# Antibody Fv design against the sulfur carrier protein ThiS

Target, bacterial ThiS: MISLTVNGRNLQFDEELSGSQLLEKLDRNAKTLVIEHNGKIIPVAEFLESMVRDGDELELVTLVGGG

Starting Fv, numbered sequentially along each chain: VH: EVQLVESGGGLVQPGGSLRLSCAASGFTISNYAMSWVRQAPGKGLEWVASIRPQLDITDYADSVKGRFTISADTSKNTAYLQMNSLRAEDTAVYYCARGHRLLLRYPLWGQGTLVTVSS VL: DIQMTQSPSSLSASVGDRVTITCRASQDIGYDLAWYQQKPGKAPKLLIYSASSLQSGVPSRFSGSGSGTDFTLTISSLQPEDFATYYCQQFYGATATFGQGTKVEIK

Computed backbone of the complex, before any changes:
Amino acid sequence: MISLTVNGRNLQFDEELSGSQLLEKLDRNAKTLVIEHNGKIIPVAEFLESMVRDGDELELVTLVGGG
Amino acid sequence: EVQLVESGGGLVQPGGSLRLSCAASGFTISNYAMSWVRQAPGKGLEWVASIRPQLDITDYADSVKGRFTISADTSKNTAYLQMNSLRAEDTAVYYCARGHRLLLRYPLWGQGTLVTVSS
Amino acid sequence: DIQMTQSPSSLSASVGDRVTITCRASQDIGYDLAWYQQKPGKAPKLLIYSASSLQSGVPSRFSGSGSGTDFTLTISSLQPEDFATYYCQQFYGATATFGQGTKVEIK
């Protein structure tokens, strides 16, 4: 059981999950996102392969018109 | 104390220009999304523009795109809204608002500055 | 663009009443919704963020609920100082969109 904060909302999951798995569960499109993970903006490609852990804080912003 | 103070509003004729300023104190604006939100007399809130300085990204409402430019001067801790080709429908109180880092939810607002566009 | 539709546009209620205001998004925005209170001549004040989280300093009679496309702001026992206009606003995308507002009159 892990607990995350995503855009200020506390969410719970049964197990640790990858960034890719998180975005799938949230129905977010990686190609259109900017991601801040624990206060640091990181490349989406890096986030997709990383693990999201208990207590992590995320900000996800969907860009409009991004390439 | 954390605050935002807008200035630069006034009366201008259609087709004219104004530059609004939003001076921030108690925090560093480069760490936050900053927005302008306007409210026409007797009407609701309308988001106008945002800047995310950490990403060097700006976004605009369709109603102002091509006429308004948002910018930030981090050395002065101030955001700006350059408004060109003003129209009567741009008449409003303009608020500066600070986001929650990258998110456009606004825990902090300025007092607003009135822009009147009239012949 | 994400459209936000509030209902009702205005209402009148007595002190002590339970007041409910709804907001509907034109697409799924998850929990990325905020509620604001605005009194005449003043800037808006954030009440609720992320659909249900109470902003610091806001009385507990205010609560929010919902996810996806349908959201509700509830005032459990209306007080005289709650006379104001209330706005919902999405922060899911790179831009923000406000609902048209709900004016609450106390009578």

All structures and binding effects described here came from computational prediction, not laboratory measurement.

## Light Y92A

Light Y92A produced weaker predicted binding than the starting design. In CDR-L3, Tyr92 had rested against the target's Arg28 and Thr62 and made a backbone-to-backbone hydrogen bond with Thr62. Alanine only grazed Thr62, and light Asp32 lost its salt bridge to the target's Arg28, suggesting that the large side chain had supported its neighbours too. The starting design remained the current lead.

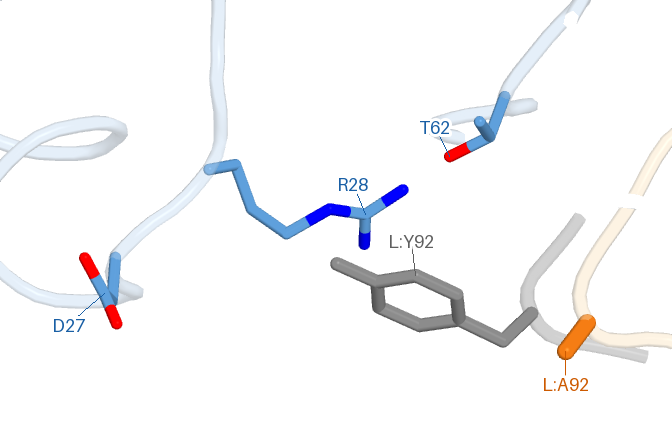
Light Y92A near the target's Asp27, Arg28 and Thr62, with the old side chain in gray, the new one in orange and target residues in blue. Throughout, dashed lines are the polar contacts of just the one model drawn; a bond that most other predictions lack is treated as absent in the text.

## Light D32E

Light D32E was a predicted loss for binding and was dropped. Glutamate kept this CDR-L1 position's hydrogen bond to the target's Asn7 and salt bridge to Arg28. However, light Tyr92 lost its contact with the target's Arg28 and its backbone bond to Thr62. The extra methylene may have preserved the local pairings at the cost of displacing CDR-L3.

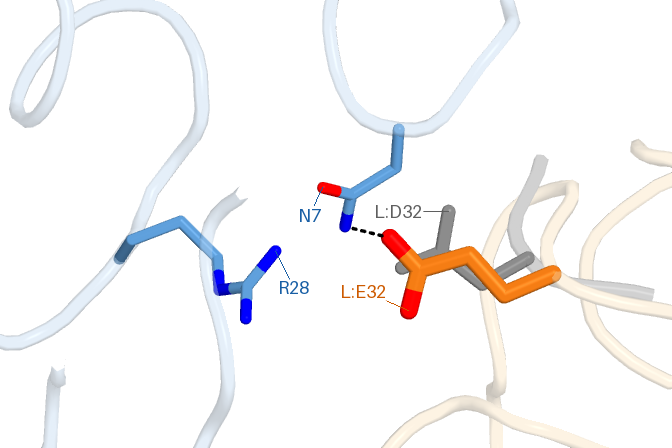
Light D32E with the target's Asn7 and Arg28.

## Light Y92R

With light Y92R, the binder was predicted to hold the target more firmly, and this candidate became the current lead. Arginine kept the backbone bond to the target's Thr62 and lay against Arg28 despite their shared positive charge. Arginines can stack, and nearby light Asp32 may have eased the repulsion, but the contacts did not explain the advantage over tyrosine.

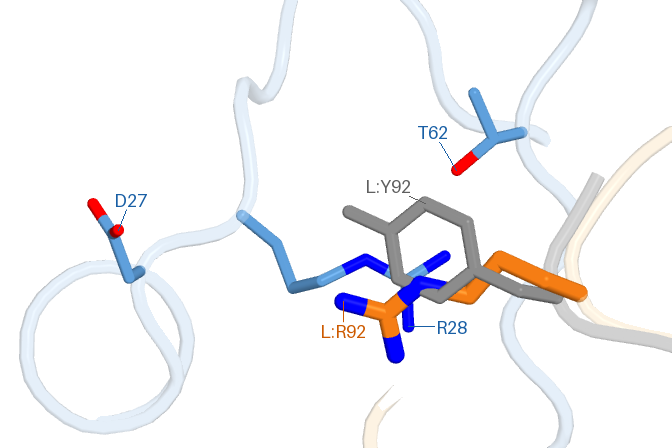
Light Y92R with the target's Asp27, Arg28 and Thr62.

## Light Y31N

The predicted affinity of the light Y31N candidate came out far behind the current lead, so Tyr31 stayed. Both residues at this CDR-L1 position touched the target's Arg9, leaving no lost contact to account for the drop. An aromatic ring plausibly gave arginine a broader surface to lie on than a small amide could.

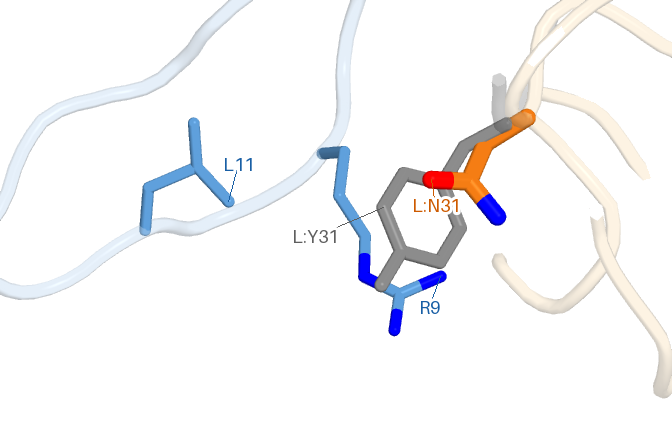
Light Y31N with the target's Arg9 and Leu11.

## Light T95I

The modelled interaction of the light T95I candidate kept about the strength of the current lead. Neither threonine nor isoleucine made lasting contact with the target from this part of CDR-L3, so the added hydrophobicity apparently had nothing to act on. The substitution was not kept.

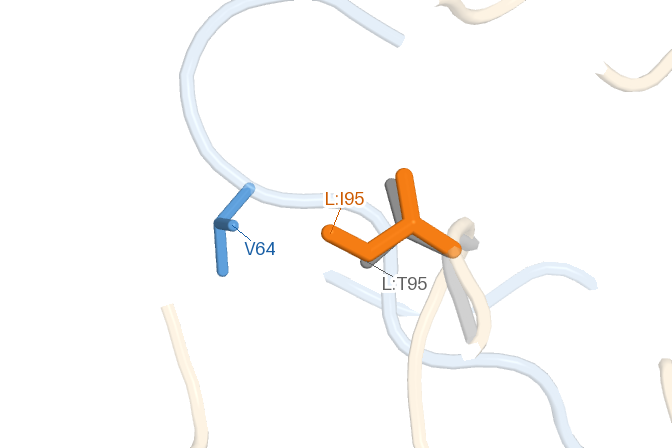
Light T95I with the target's Val64.

## Heavy R105P

What heavy R105P produced was weaker computed binding, and it was discarded. Arg105, in CDR-H3, had only brushed the target's Asn7 and Gly8, while proline made no consistent contact. Proline also restricts the backbone and removes an amide hydrogen, so the cost may have come from the shape of the loop.

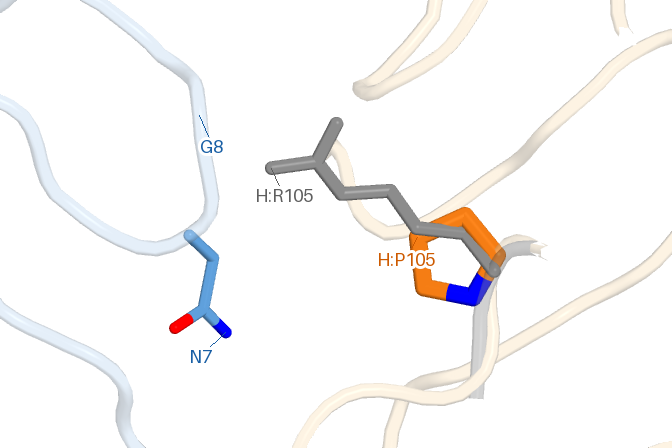
Heavy R105P with the target's Asn7 and Gly8.

## Heavy R105L

Heavy R105L made little predicted difference to binding and was not carried forward. Leucine also gave up the faint contact with the target's Asn7 and Gly8, while heavy Leu103 gained a backbone hydrogen bond to the target's Glu59. Arginine therefore seemed dispensable here, which pointed to proline itself as the problem in the previous candidate.

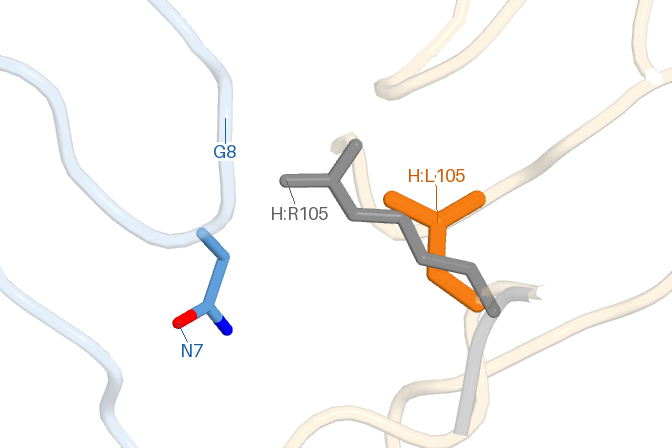
Heavy R105L with the target's Asn7 and Gly8.

## Light Y31W

With light Y31W, the binder held the target more firmly in the model, making this the current lead. Tyrosine had touched only the target's Arg9. Tryptophan also reached Val6, Leu11 and Leu26 and hydrogen-bonded to the Val6 backbone. The indole probably suited this site because it combines a broad nonpolar face with a hydrogen bond donor. Light Ser50 also traded packing against the target's Arg9 for a backbone hydrogen bond to it.

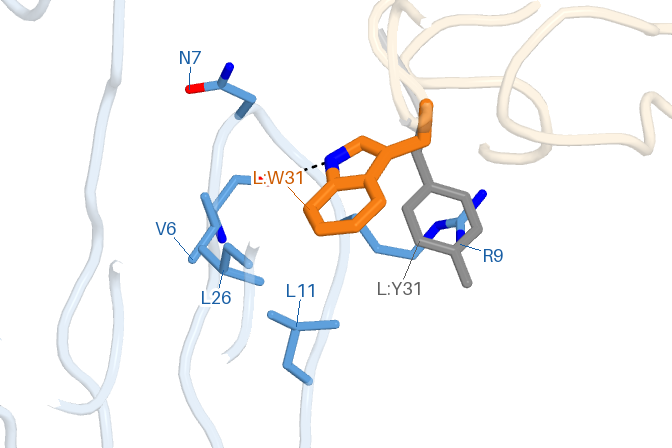
Light Y31W with the target's Val6, Asn7, Arg9, Leu11 and Leu26.

## Heavy R101S, heavy L103R and light W31Y

Combining heavy R101S, heavy L103R and light W31Y put predicted affinity far behind the current lead, and none was kept. In CDR-H3, Arg101 had formed salt bridges with the target's Glu36 and Glu57, whereas serine offered a hydrogen bond to Glu36 and contact with Ile41. Heavy Arg103 gained a salt bridge to the target's Glu59 but lost leucine's contact with Asn7. Light Tyr31 again reached only the target's Arg9.

The binder also shifted, losing the hydrogen bonds from heavy His100 and Leu102 to the target's Glu59 and from light Asp32 to Asn7. Reversing the tryptophan substitution probably contributed, but the individual effects could not be separated.

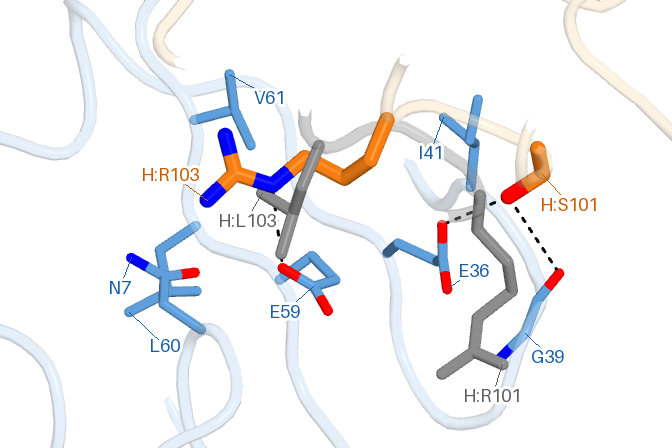
Heavy L103R and R101S with target residues including Asn7, Glu36, Ile41 and Glu59.

## Heavy L102F, light D32T and light F91I

The candidate carrying heavy L102F, light D32T and light F91I lost much of the current lead's predicted strength and was discarded. It could not be placed reliably on the target, so its contacts were unknown. Heavy Leu102 had touched the target's Ile41 and bonded through its backbone to Glu59, light Asp32 had engaged Asn7 and Arg28, and light Phe91 had skimmed Asn7. Crowding by the new ring or loss of the acidic charge could have contributed, but neither was tested alone.

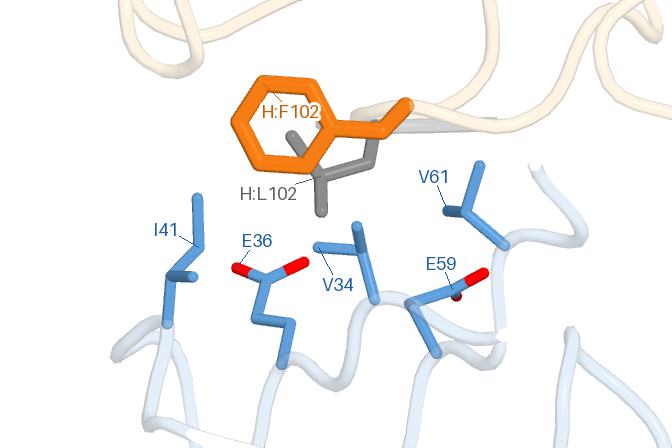
Heavy L102F with the target's Val34, Glu36, Ile41, Glu59 and Val61.

## Heavy R101V, heavy L103F and light R92S

Together, heavy R101V, heavy L103F and light R92S produced far weaker predicted binding and were rejected. The binder's position was again too uncertain to assign contacts. The substitutions removed the charge that had paired with the target's Glu36 and Glu57, enlarged the residue beside Asn7 and Glu59, and shortened the one against Arg28. Any of these might have mattered.

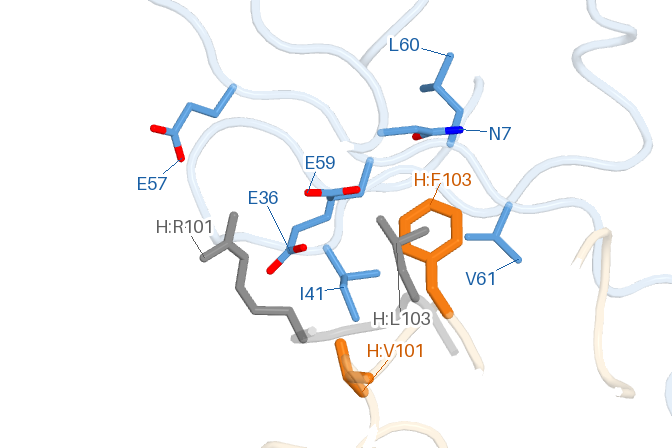
Heavy L103F and R101V with target residues including Asn7, Glu36, Glu57 and Glu59.

## Heavy L102I

Heavy L102I was a predicted gain for binding and became the current lead. Isoleucine retained leucine's contact with the target's Ile41 and its backbone bond to Glu59, and added packing against Glu36, Glu59 and Val61. Because the residues are isomers, the benefit probably came from shape, with branching nearer the backbone fitting the target's strands better.

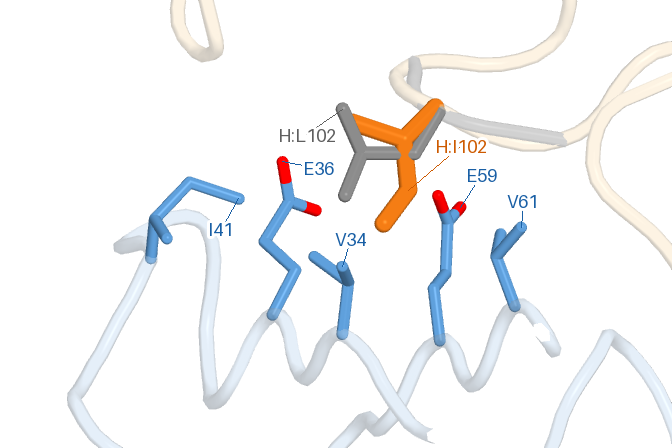
Heavy L102I with the target's Val34, Glu36, Ile41, Glu59 and Val61.

## Light A94N

With light A94N, the binder was expected to hold the target about as firmly as before, and the current lead stood. Asparagine preserved this CDR-L3 position's backbone bond to the target's Thr62, touched Leu63 and hydrogen-bonded to the Val64 backbone. The new bond may have done little more than replace bonds to water.

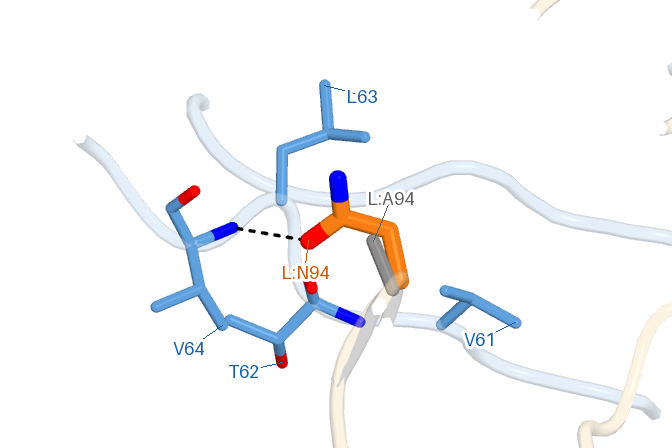
Light A94N with the target's Val61, Thr62, Leu63 and Val64.

## Light S52L

The computed affinity of the light S52L candidate came out roughly even with the current lead, and serine was retained. In CDR-L2, a hydrogen bond to the target's Arg9 gave way to nonpolar contact with the same residue, and light Ala94 gained contact with the target's Leu63. The exchanges appeared to balance.

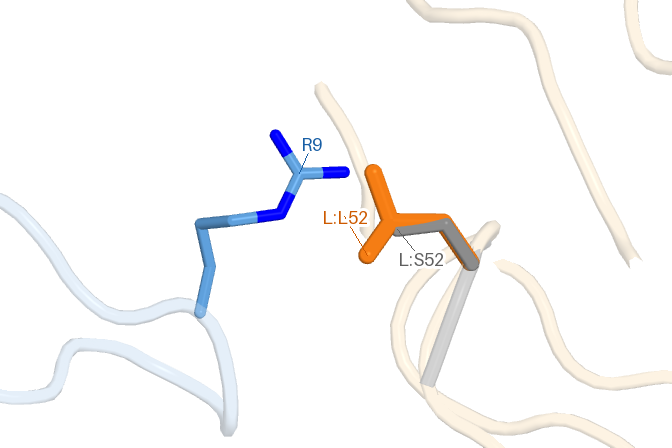
Light S52L with the target's Arg9.

## Heavy H100R, light G93I and light A94R

With heavy H100R, light G93I and light A94R, the modelled interaction gained strength, and this candidate became the current lead. Heavy Arg100 replaced histidine's hydrogen bond to the target's Glu59 with a salt bridge. Light Ile93 settled against the target's Thr62, which glycine had hardly reached. Light Arg94 kept the backbone bond to Thr62 and added contact with Leu63.

Heavy Arg101 and Ile102 picked up the target's Ile41 and Val34, respectively, although Ile102 lost its Glu36 contact and its backbone bond to Glu59. Charge pairing and fuller packing were both plausible contributors, but no single substitution could be credited.

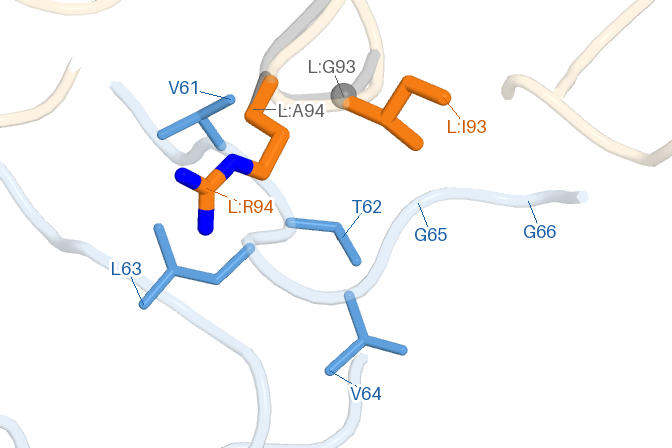
Light A94R and G93I with the target's stretch from Val61 to Gly66.

## Light S53W

Light S53W produced weaker predicted binding and was dropped. Serine, in CDR-L2, had been in marginal contact with the target's Gly8, whereas tryptophan leaned against Asn10. The contacts did not explain the loss, though this polar surface may have offered a large ring little to bury.

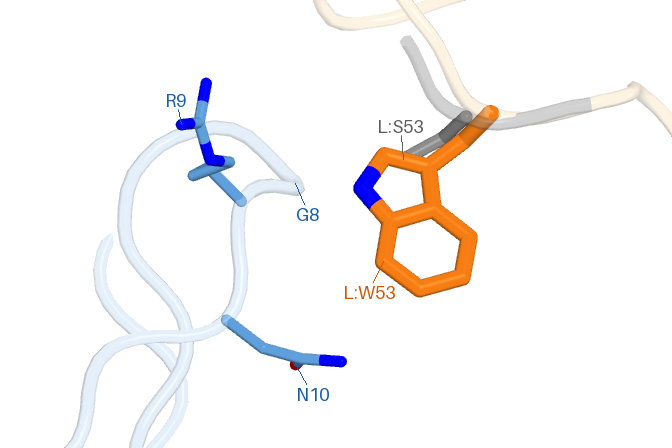
Light S53W with the target's Gly8, Arg9 and Asn10.

## Light R92G

Light R92G was a large predicted loss for binding, so arginine stayed. The backbone bond to the target's Thr62 survived, but contact with Arg28 disappeared, as did the salt bridge from light Asp32 to Arg28. Alanine had cost the same salt bridge, suggesting that a substantial side chain here helped hold the pair together. Glycine may also have loosened the loop.

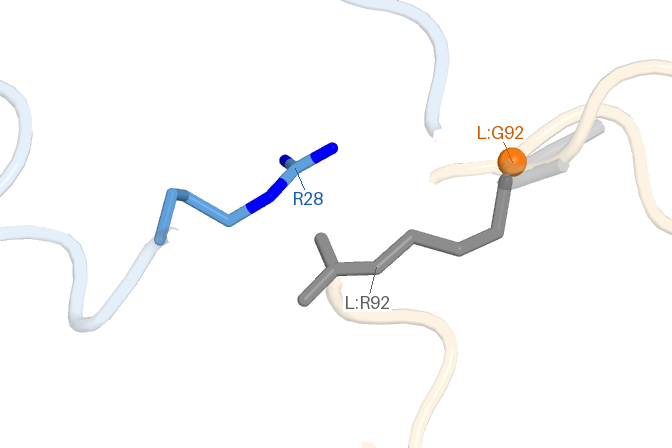
Light R92G with the target's Arg28.

## Final design

The best design carried heavy H100R and L102I with light Y31W, Y92R, G93I and A94R. Its interface was modelled with confidence, and its predicted binding was far better than that of the starting design.

Final Fv: VH: EVQLVESGGGLVQPGGSLRLSCAASGFTISNYAMSWVRQAPGKGLEWVASIRPQLDITDYADSVKGRFTISADTSKNTAYLQMNSLRAEDTAVYYCARGRRILLRYPLWGQGTLVTVSS VL: DIQMTQSPSSLSASVGDRVTITCRASQDIGWDLAWYQQKPGKAPKLLIYSASSLQSGVPSRFSGSGSGTDFTLTISSLQPEDFATYYCQQFRIRTATFGQGTKVEIK

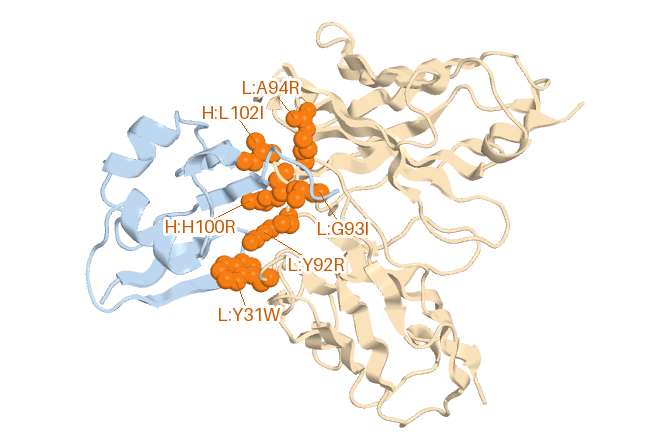
The final complex, with the target in pale blue, the binder in pale orange and side chains that differ from the start as orange spheres.

## What the predictions favored against ThiS

On the heavy chain, the predictions favored positive charge beside nonpolar packing. Arg100 and Arg101 paired with the target's Glu59 and Glu36, although neither was tested alone. Isoleucine outperformed leucine at heavy 102 and ended up against the target's Val34, Ile41 and Val61. Heavy Leu55 shared that patch, and heavy Leu103 lay against the target's Asn7 and Glu59.

On the light chain, they favored a large aromatic at 31, with tryptophan covering the target's Val6, Arg9 and Leu11. Light 32 did better with aspartate than glutamate beside the target's Asn7 and Arg28, and light 92 needed a large side chain, with arginine the best tried. The backbones of light 92 and 94 bonded to the target's Thr62, while light Ile93 and Arg94, adopted as part of a group, added contact with Thr62 and Leu63.

The predictions argued against small residues at light 31 or 92, proline at heavy 105 and tryptophan at light 53. Candidates that changed heavy 101 and 103 together also fared badly, though each carried another substitution. Leucine at heavy 105 or light 52, asparagine at light 94 and isoleucine at light 95 were tolerated without a clear predicted benefit.